Reshaping a nanobody against A-type ATP synthase subunit E

The surface this nanobody covers on subunit E of the A-type ATP synthase, from an Archaeoglobi archaeon, spans two helices, a strand and nearby loops. It offers aromatic side chains, small polar ones and charges of both signs. Every structure here is computed, and every statement about binding is inferred from those structures without any measurement.

Target sequence: MTLERVIEDTLRKSRERAEEIRRRAEEERRRIIEEAERRAEEIKRRKRREAEETAKRMRIQELSSARIEAKRRILKLQKEIFEKCYQEGLKAISELPEERREKILRRLISEAERESARIYSNKKEEELVKKLTELEYGGNIDCVGGVIGENSNGSLRIDLRYETIFSSVFDSSIKEIKSMLFGEDEAGNKD

Starting nanobody sequence: QVQLVESGGGLVQAGGSLRLSCAASGFIFIFFYMYWYRQAPGKEREWVAAIHALDGRTEYADSVKGRFTISRDNAKNTVYLQMNSLKPEDTAVYYCYVKRPDPYWGQGTQVTVSA

Structure prediction before any mutation:
Amino acid sequence: MTLERVIEDTLRKSRERAEEIRRRAEEERRRIIEEAERRAEEIKRRKRREAEETAKRMRIQELSSARIEAKRRILKLQKEIFEKCYQEGLKAISELPEERREKILRRLISEAERESARIYSNKKEEELVKKLTELEYGGNIDCVGGVIGENSNGSLRIDLRYETIFSSVFDSSIKEIKSMLFGEDEAGNKD
Amino acid sequence: QVQLVESGGGLVQAGGSLRLSCAASGFIFIFFYMYWYRQAPGKEREWVAAIHALDGRTEYADSVKGRFTISRDNAKNTVYLQMNSLKPEDTAVYYCYVKRPDPYWGQGTQVTVSA
């Protein structure tokens, strides 16, 4: 066995061992990279699903908020229409012919006389009120029409102004007024 | 149904101030005259001030003119009574009141003004 053959055999075995180590290292490296890529892709998919679910919840919330705001605007407009309807009704009562106004005042004065020693009205109706009752006239008040009655020491009032009377009628008739103005059924049916 | 809830009463020295509140519910607040009444011990209940909620017209009893101010917040359905320069004679239970068409009273809030 020559010295050259021993050296060649040793070098050959060392090269074969080195290639095996490199091959195993390359396979392990590839497996590590493949596992990391698989984990990264799973993280990406999970984050994408989470983002999509968050966006969906935000959109539902935005739609719900828009519906609440629309309902608020409708209710506000209905309130404004009610206020205008009330004011037009008061104006119509104040513009009635004198014969009808006198008929109304007689009834209001009759109610005031039951508990009152003194009576008040607006300036426009002062002379008519004085004609229709023997109660002491206490002076003018700021109103569309009607009267205030007051006991002898001035501590108690009975408020029979058109604003007060009409408000009670308007409030008690709210369902009928809504039906006339907005087309809602008295039975609460929609459609 | 109709509810009137007063608050803001208390004990105060003469010359002091208090602000009363009345929260209203169960009716269309803005259409009504809202009243404050008061009742001192041993006396009849007496009206103090009134406000028409829609247009803000105010009326005062002579005994409180210039010292008391009635106001409202229509968004909150609430009436206020700002009481300034208080006197011992102002000591009473203060009531919120509305007539529709029957009378409705709050529970009242005590105001006590010490000399």

Residues are numbered sequentially along each chain, without an antibody numbering scheme. At the outset, the binder's CDR1 loop lays I28, I30, F31 and F32 against the target's helices, while its framework residues E46 and W47 meet the target loop around S155. Each step mutates the baseline, meaning the best design so far, and is compared with it. Mutations always refer to the binder.

Step 1 is Y35W+R57V. In CDR1, Y35 lies against target R157 and hydrogen bonds to D159 and R161. In CDR2, R57 forms salt bridges with target D142 and E163 and a hydrogen bond to the D142 backbone. Judged against the baseline, the variant's predicted hold on the target is far looser. No reliable bound arrangement emerges. Valine cannot pair with acidic residues and tryptophan lacks the tyrosine hydroxyl, but their effects cannot be separated here.

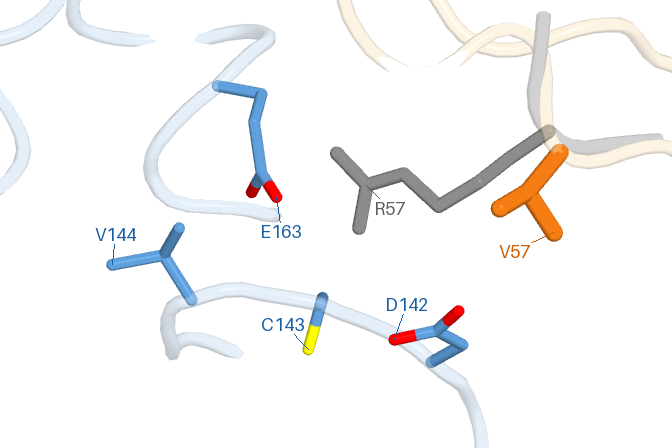
R57V overlaid on the baseline pose near target D142 and E163, with the old side chain gray, the new one orange and target residues blue. Each close-up shows one of several predicted models, with close polar atoms joined by dashes; a bond that most other predictions lack is treated as absent in the text.

Step 2, A50V+P101L, changes a CDR2 alanine that grazes target R157 and a CDR3 proline that rests on target S168. Once these mutations are made, the binder is expected to grip much more loosely than the baseline. Its position on the target becomes uncertain. Valine may crowd a tight spot, or losing proline may alter the loop.

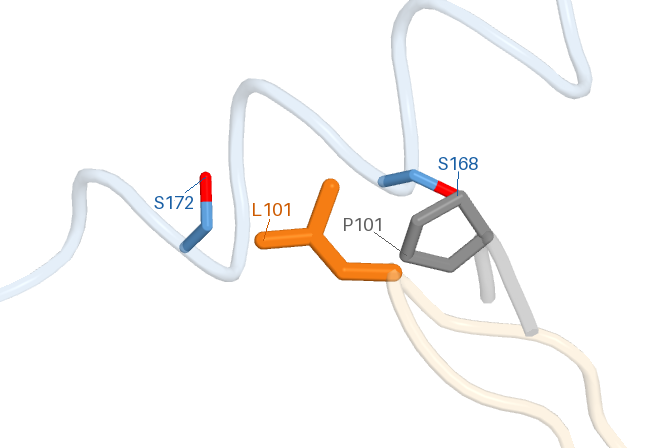
P101L beside target S168 and S172.

Step 3 is Y33R+L54T. Y33, in CDR1, lies along target R161 and hydrogen bonds to it, while L54, in CDR2, contacts target Y86 and Q87. Were the binder to take on this pair, the predicted result would be a large loss of binding. The complex has no dependable pose. An arginine facing R161 could be repelled, and threonine offers less nonpolar surface than leucine.

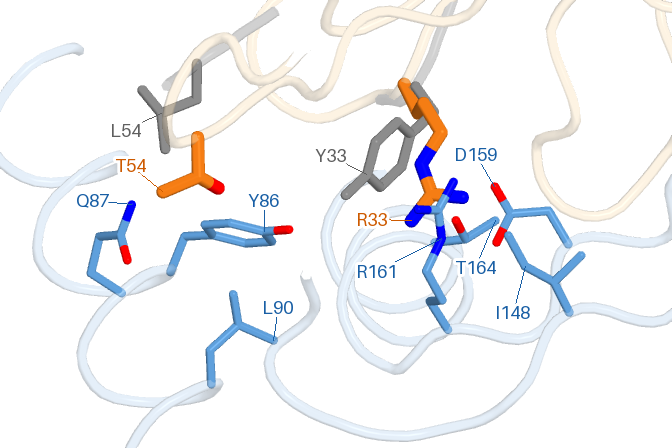
Y33R and L54T overlaid on the baseline pose near target R161, Y86 and Q87.

Step 4, L54F+E59G, alters the same leucine along with E59, a CDR2 residue that forms salt bridges with target R157 and R161. So mutated, the binder is predicted to bind far less strongly. It cannot be placed with confidence. Glycine removes the charge that complements both arginines, a plausible cost, though the bulkier phenylalanine may contribute.

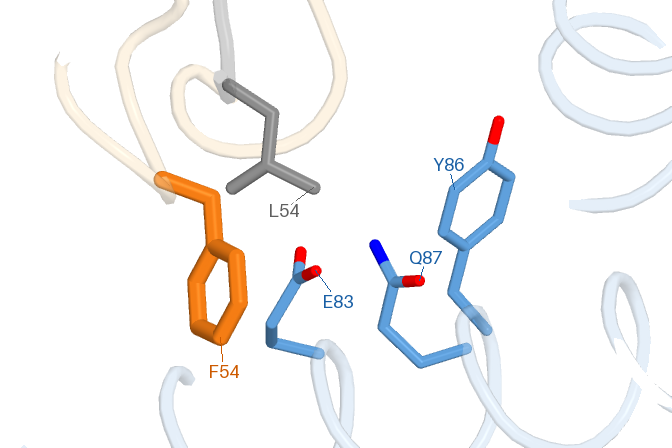
L54F beside target E83, Y86 and Q87.

Step 5 is Y33P+R57K, replacing the binder's partners for target R161 and for the acidic pair D142 and E163. The model says this greatly weakens the interface. There is no trustworthy pose to inspect. Proline discards the aromatic ring and constrains the backbone, while lysine keeps the charge but has less reach and fewer hydrogen-bond donors than arginine.

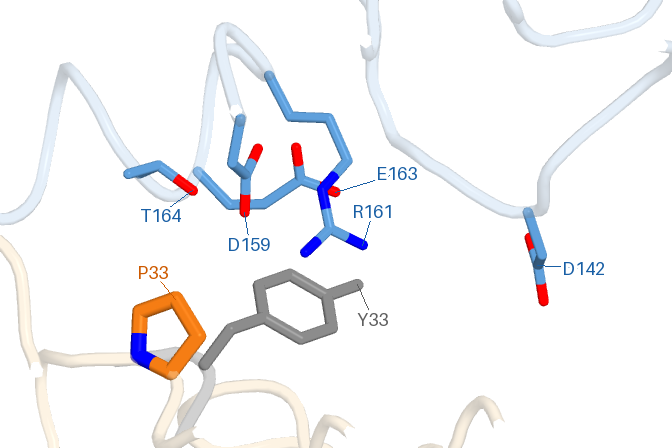
Y33P near target D159, R161 and T164.

Step 6 is I28R+E59W. I28 touches target D171 and I174 and makes a backbone hydrogen bond to D171, while E59 pairs with the two target arginines. Against the baseline, the computed hold is far looser. The binder finds no settled position. As in step 4, the salt bridges of E59 are given up, and here a charge also replaces a nonpolar contact with I174.

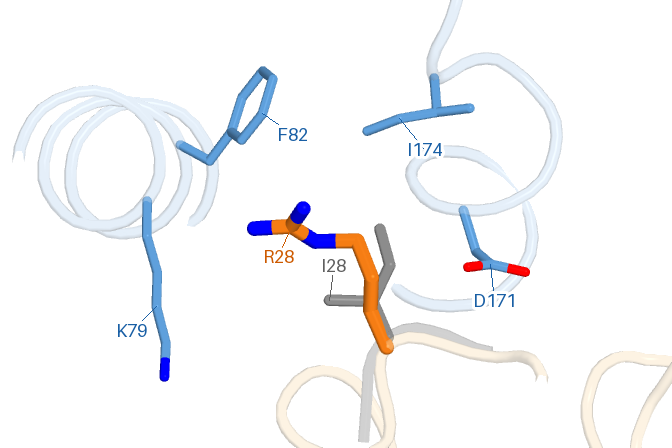
I28R overlaid on the baseline pose near target F82, D171 and I174.

Step 7 is H52K+P101F. H52, in CDR2, only brushes target Y86 and E163, and P101 sits against target S168. With these mutations, the binder is expected to grip more tightly than the baseline. K52 hydrogen bonds to Y86, and F101 covers V169 as well as S168. The flexible lysine probably reaches a partner that histidine cannot engage well, while the phenyl ring buries more of the helix. Either or both may explain the gain, and the pair enters the baseline.

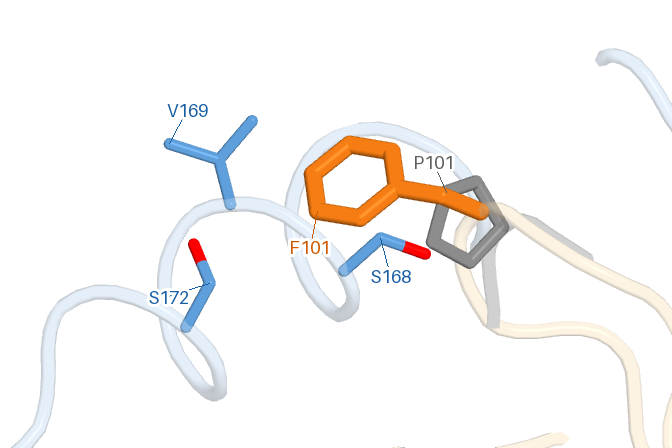
P101F beside target S168, V169 and S172.

Step 8, F27Y+Y35M, changes a CDR1 phenylalanine in slight contact with target D171 and the tyrosine facing target R157, D159 and R161. Adopting the pair would bring a large predicted loss of binding. No convincing complex results. Methionine offers neither a flat ring nor a hydroxyl to this charged patch, which may matter more than the hydroxyl added at position 27.

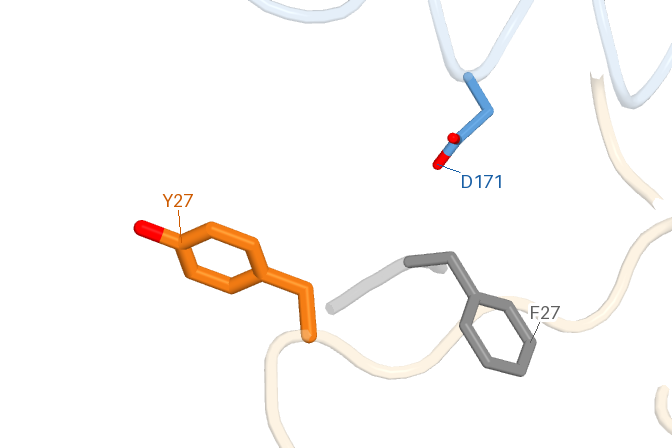
F27Y overlaid on the baseline pose beside target D171.

Step 9 is Y35W+R100K. Y35 still contacts target R157, D159 and R161, while R100, in CDR3, has a salt bridge to target D171 and a backbone hydrogen bond to S168. Mutated this way, the binder is predicted to bind more strongly. W35 gives up the tyrosine's hydrogen bonds but lies against both R157 and D159. K100 keeps the salt bridge and nestles against S168 and D171, and F101 gains a backbone hydrogen bond to S168. A broader ring and a better-seated CDR3 may outweigh the lost bonds, and both mutations are carried forward. Since Y35W also appears in step 1, that loss probably reflects R57V or the different starting point.

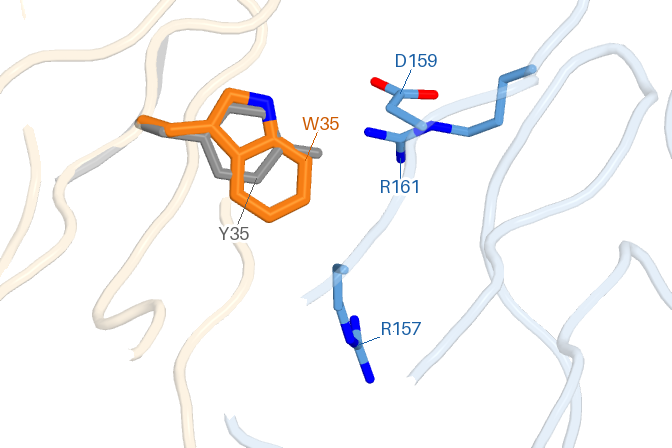
Y35W beside target R157, D159 and R161.

Step 10, K52H+K100G, replaces the lysine that hydrogen bonds to target Y86 and the lysine paired with target D171. According to the model, the interface weakens sharply. The pose becomes unreliable. Two polar links are probably lost at once, and glycine may also make CDR3 more mobile.

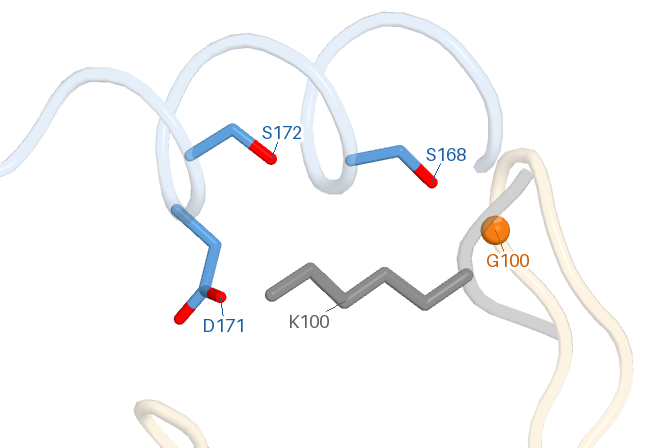
K100G overlaid on the baseline pose near target S168 and D171.

Step 11 is L54I+R57G. L54 now only skims target Y86 and Q87, while R57 still engages target D142 and E163. The variant's predicted hold is far looser than the baseline's. I54 contacts Y86 and binder F31 picks up target E83, but G57 has no stable partner. The hydrogen bonds from binder Y33 to R161 and from binder K52 to Y86 also vanish. This suggests that R57 helps keep neighboring contacts in register, and that a little extra packing cannot replace it.

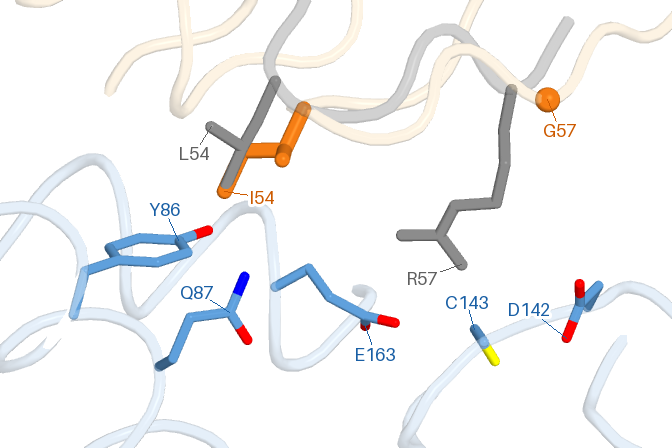
L54I and R57G near target Y86, Q87, D142 and E163.

Step 12, Y33W+F101M, changes the tyrosine bonded to target R161 and the phenylalanine covering target S168 and V169. Afterward, the binder is expected to grip more loosely than the baseline. W33 still lies along R161 but makes no hydrogen bond, and M101 touches only S168. Binder K100 takes over the backbone bond to S168 while losing its packing there. Both replacements seem to preserve only part of the original fit.

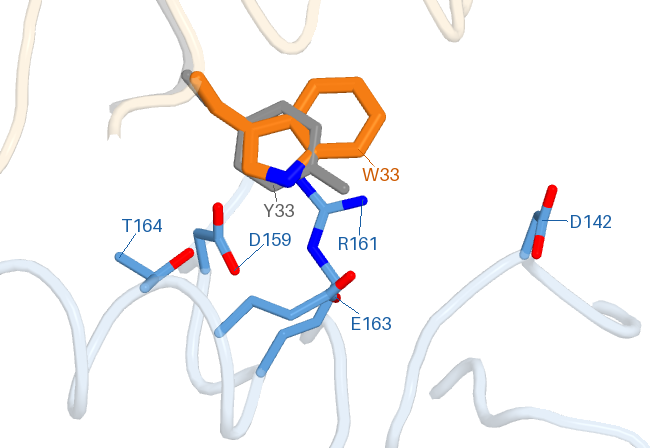
Y33W near target D159, R161 and T164.

Step 13 is K52W+R57G, at the CDR2 residues that link to target Y86 and to target D142 and E163. Were the binder to take these on, a large loss of binding would be expected. No credible pose is found. The loop loses two positive charges near acidic target residues, and tryptophan may be too bulky for the lysine's place.

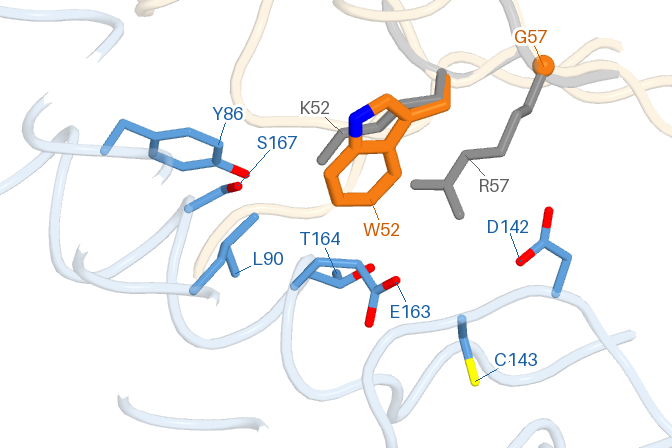
K52W and R57G overlaid on the baseline pose near target Y86, D142 and E163.

Step 14, K52H+F101P, restores the starting residues at the positions contacting target Y86, S168 and V169. With this change, the binder is predicted to bind much less strongly. Its placement is uncertain, even though W35 and K100 remain. Those two apparently depend on at least one mutation from step 7. Proline also lacks the backbone NH with which other residues can donate a hydrogen bond.

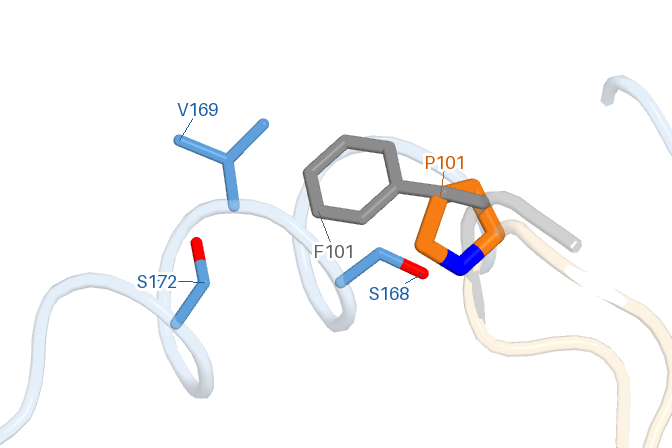
F101P beside target S168, V169 and S172.

Step 15 is W35Y+F101N, exchanging the ring against target R157 and D159 and the ring against target S168 and V169. The model says this weakens the interface. Y35 recovers its hydrogen bonds to D159 and R161. N101 keeps the backbone bond to S168 but none of the packing, and binder W47 loses its packing against target S155. At these sites, broad ring contact seems to be worth more than added hydrogen bonds.

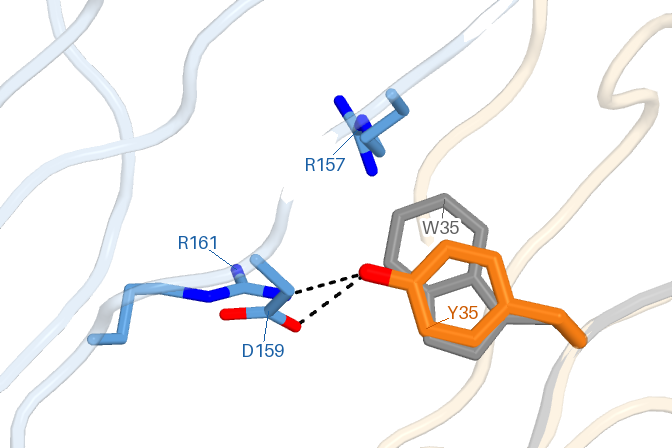
W35Y beside target R157, D159 and R161.

Step 16, G26E+K52G, changes a CDR1 glycine at the fringe of target D171 and the lysine bonded to target Y86. Compared with the baseline, the modelled hold is far looser. The binder has no well-defined pose. Glycine cannot supply the lysine's hydrogen bond, and a glutamate near D171 may be repelled.

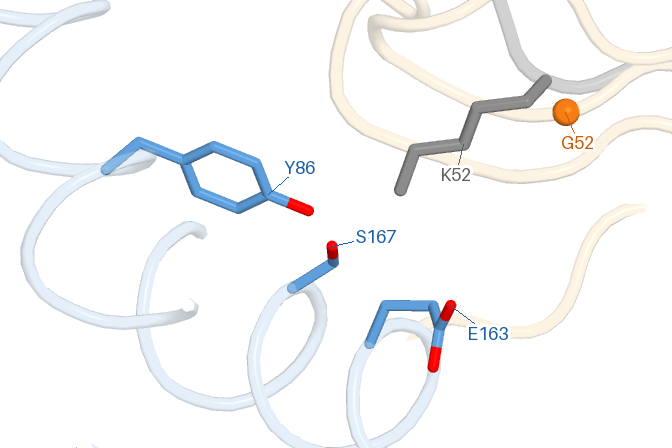
K52G overlaid on the baseline pose near target Y86, E163 and S167.

Step 17 is R57H+F101L, replacing the arginine that bridges target D142 and E163 and the phenylalanine over target S168 and V169. Once this is done, the predicted grip is looser than the baseline's. H57 touches D142 without salt bridges, and L101 keeps its contacts with S168 but misses V169. Binder K52 loses its bond to Y86, and K100 its packing against S168. New hydrogen bonds from framework E44 to target N153 and S155 do not appear to compensate for the shorter side chains.

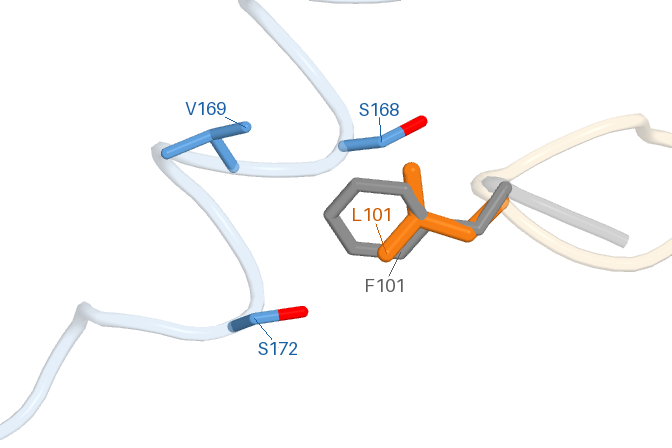
F101L beside target S168, V169 and S172.

Step 18, Y33I+F101L, changes the tyrosine along target R161 and, again, the ring over target S168 and V169. Taking on this pair would cause a large predicted loss of binding. I33 makes only faint contact with target D159, R161 and T164, and L101 touches just S168, whose backbone-bond partner becomes binder K100. Farther away, binder I28 loses packing against target F82 and D171, and K52 loses its bond to Y86. Removing both rings may let the whole binder shift.

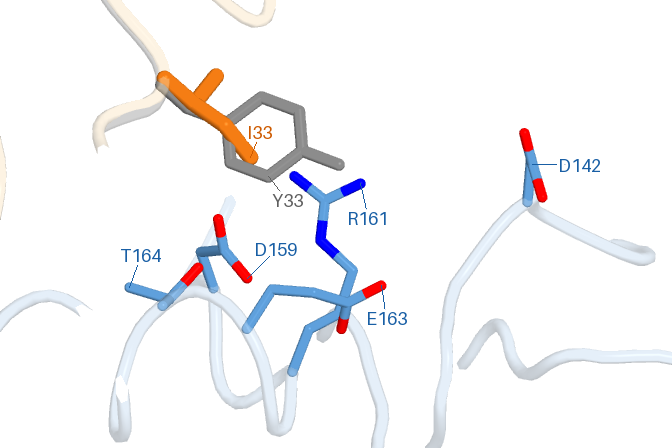
Y33I near target D159, R161 and T164.

The best design overall comes from step 9 and carries Y35W+H52K+R100K+P101F. It is predicted to bind far better than the starting nanobody, although confidence in its modelled interface is only moderate.

Final nanobody sequence: QVQLVESGGGLVQAGGSLRLSCAASGFIFIFFYMWWYRQAPGKEREWVAAIKALDGRTEYADSVKGRFTISRDNAKNTVYLQMNSLKPEDTAVYYCYVKKFDPYWGQGTQVTVSA

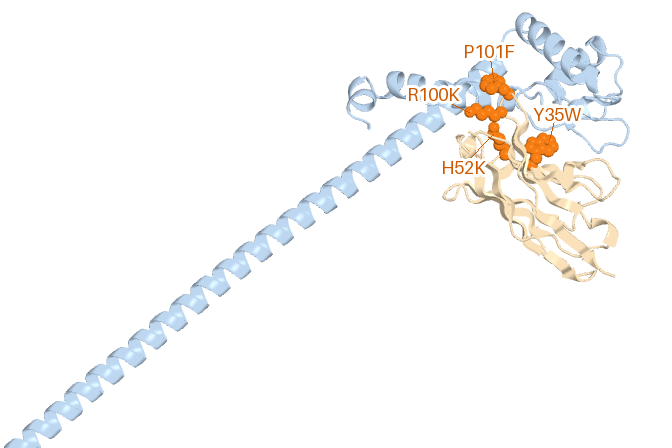
The final complex, with the target pale blue, the binder pale orange and the side chains that differ from the start as orange spheres.

Because the mutations come in pairs, preferences at single positions remain inferences. On the charged part of the target, the predictions favor complementary side chains: arginine at binder position 57 for D142 and E163, glutamate at 59 for R161, and lysine at 100 for D171. They also favor lysine at 52 to hydrogen bond with target Y86.

Aromatic rings carry much of the rest: tyrosine at 33 along target R161, tryptophan at 35 over R157 and D159, and phenylalanine at 101 across S168 and V169. Binder I28, F31 and F32 cover the helices and W47 holds the loop at S155, though of these only I28 is ever varied. The predictions argue against removing the charge at 57, 59 or 100, replacing the lysine at 52, or trading the rings at 33, 35 and 101 for nonaromatic side chains. Even the similar-looking R57K and Y33W appear only in variants predicted to bind more weakly, so reach and hydrogen-bond geometry probably matter alongside charge and size.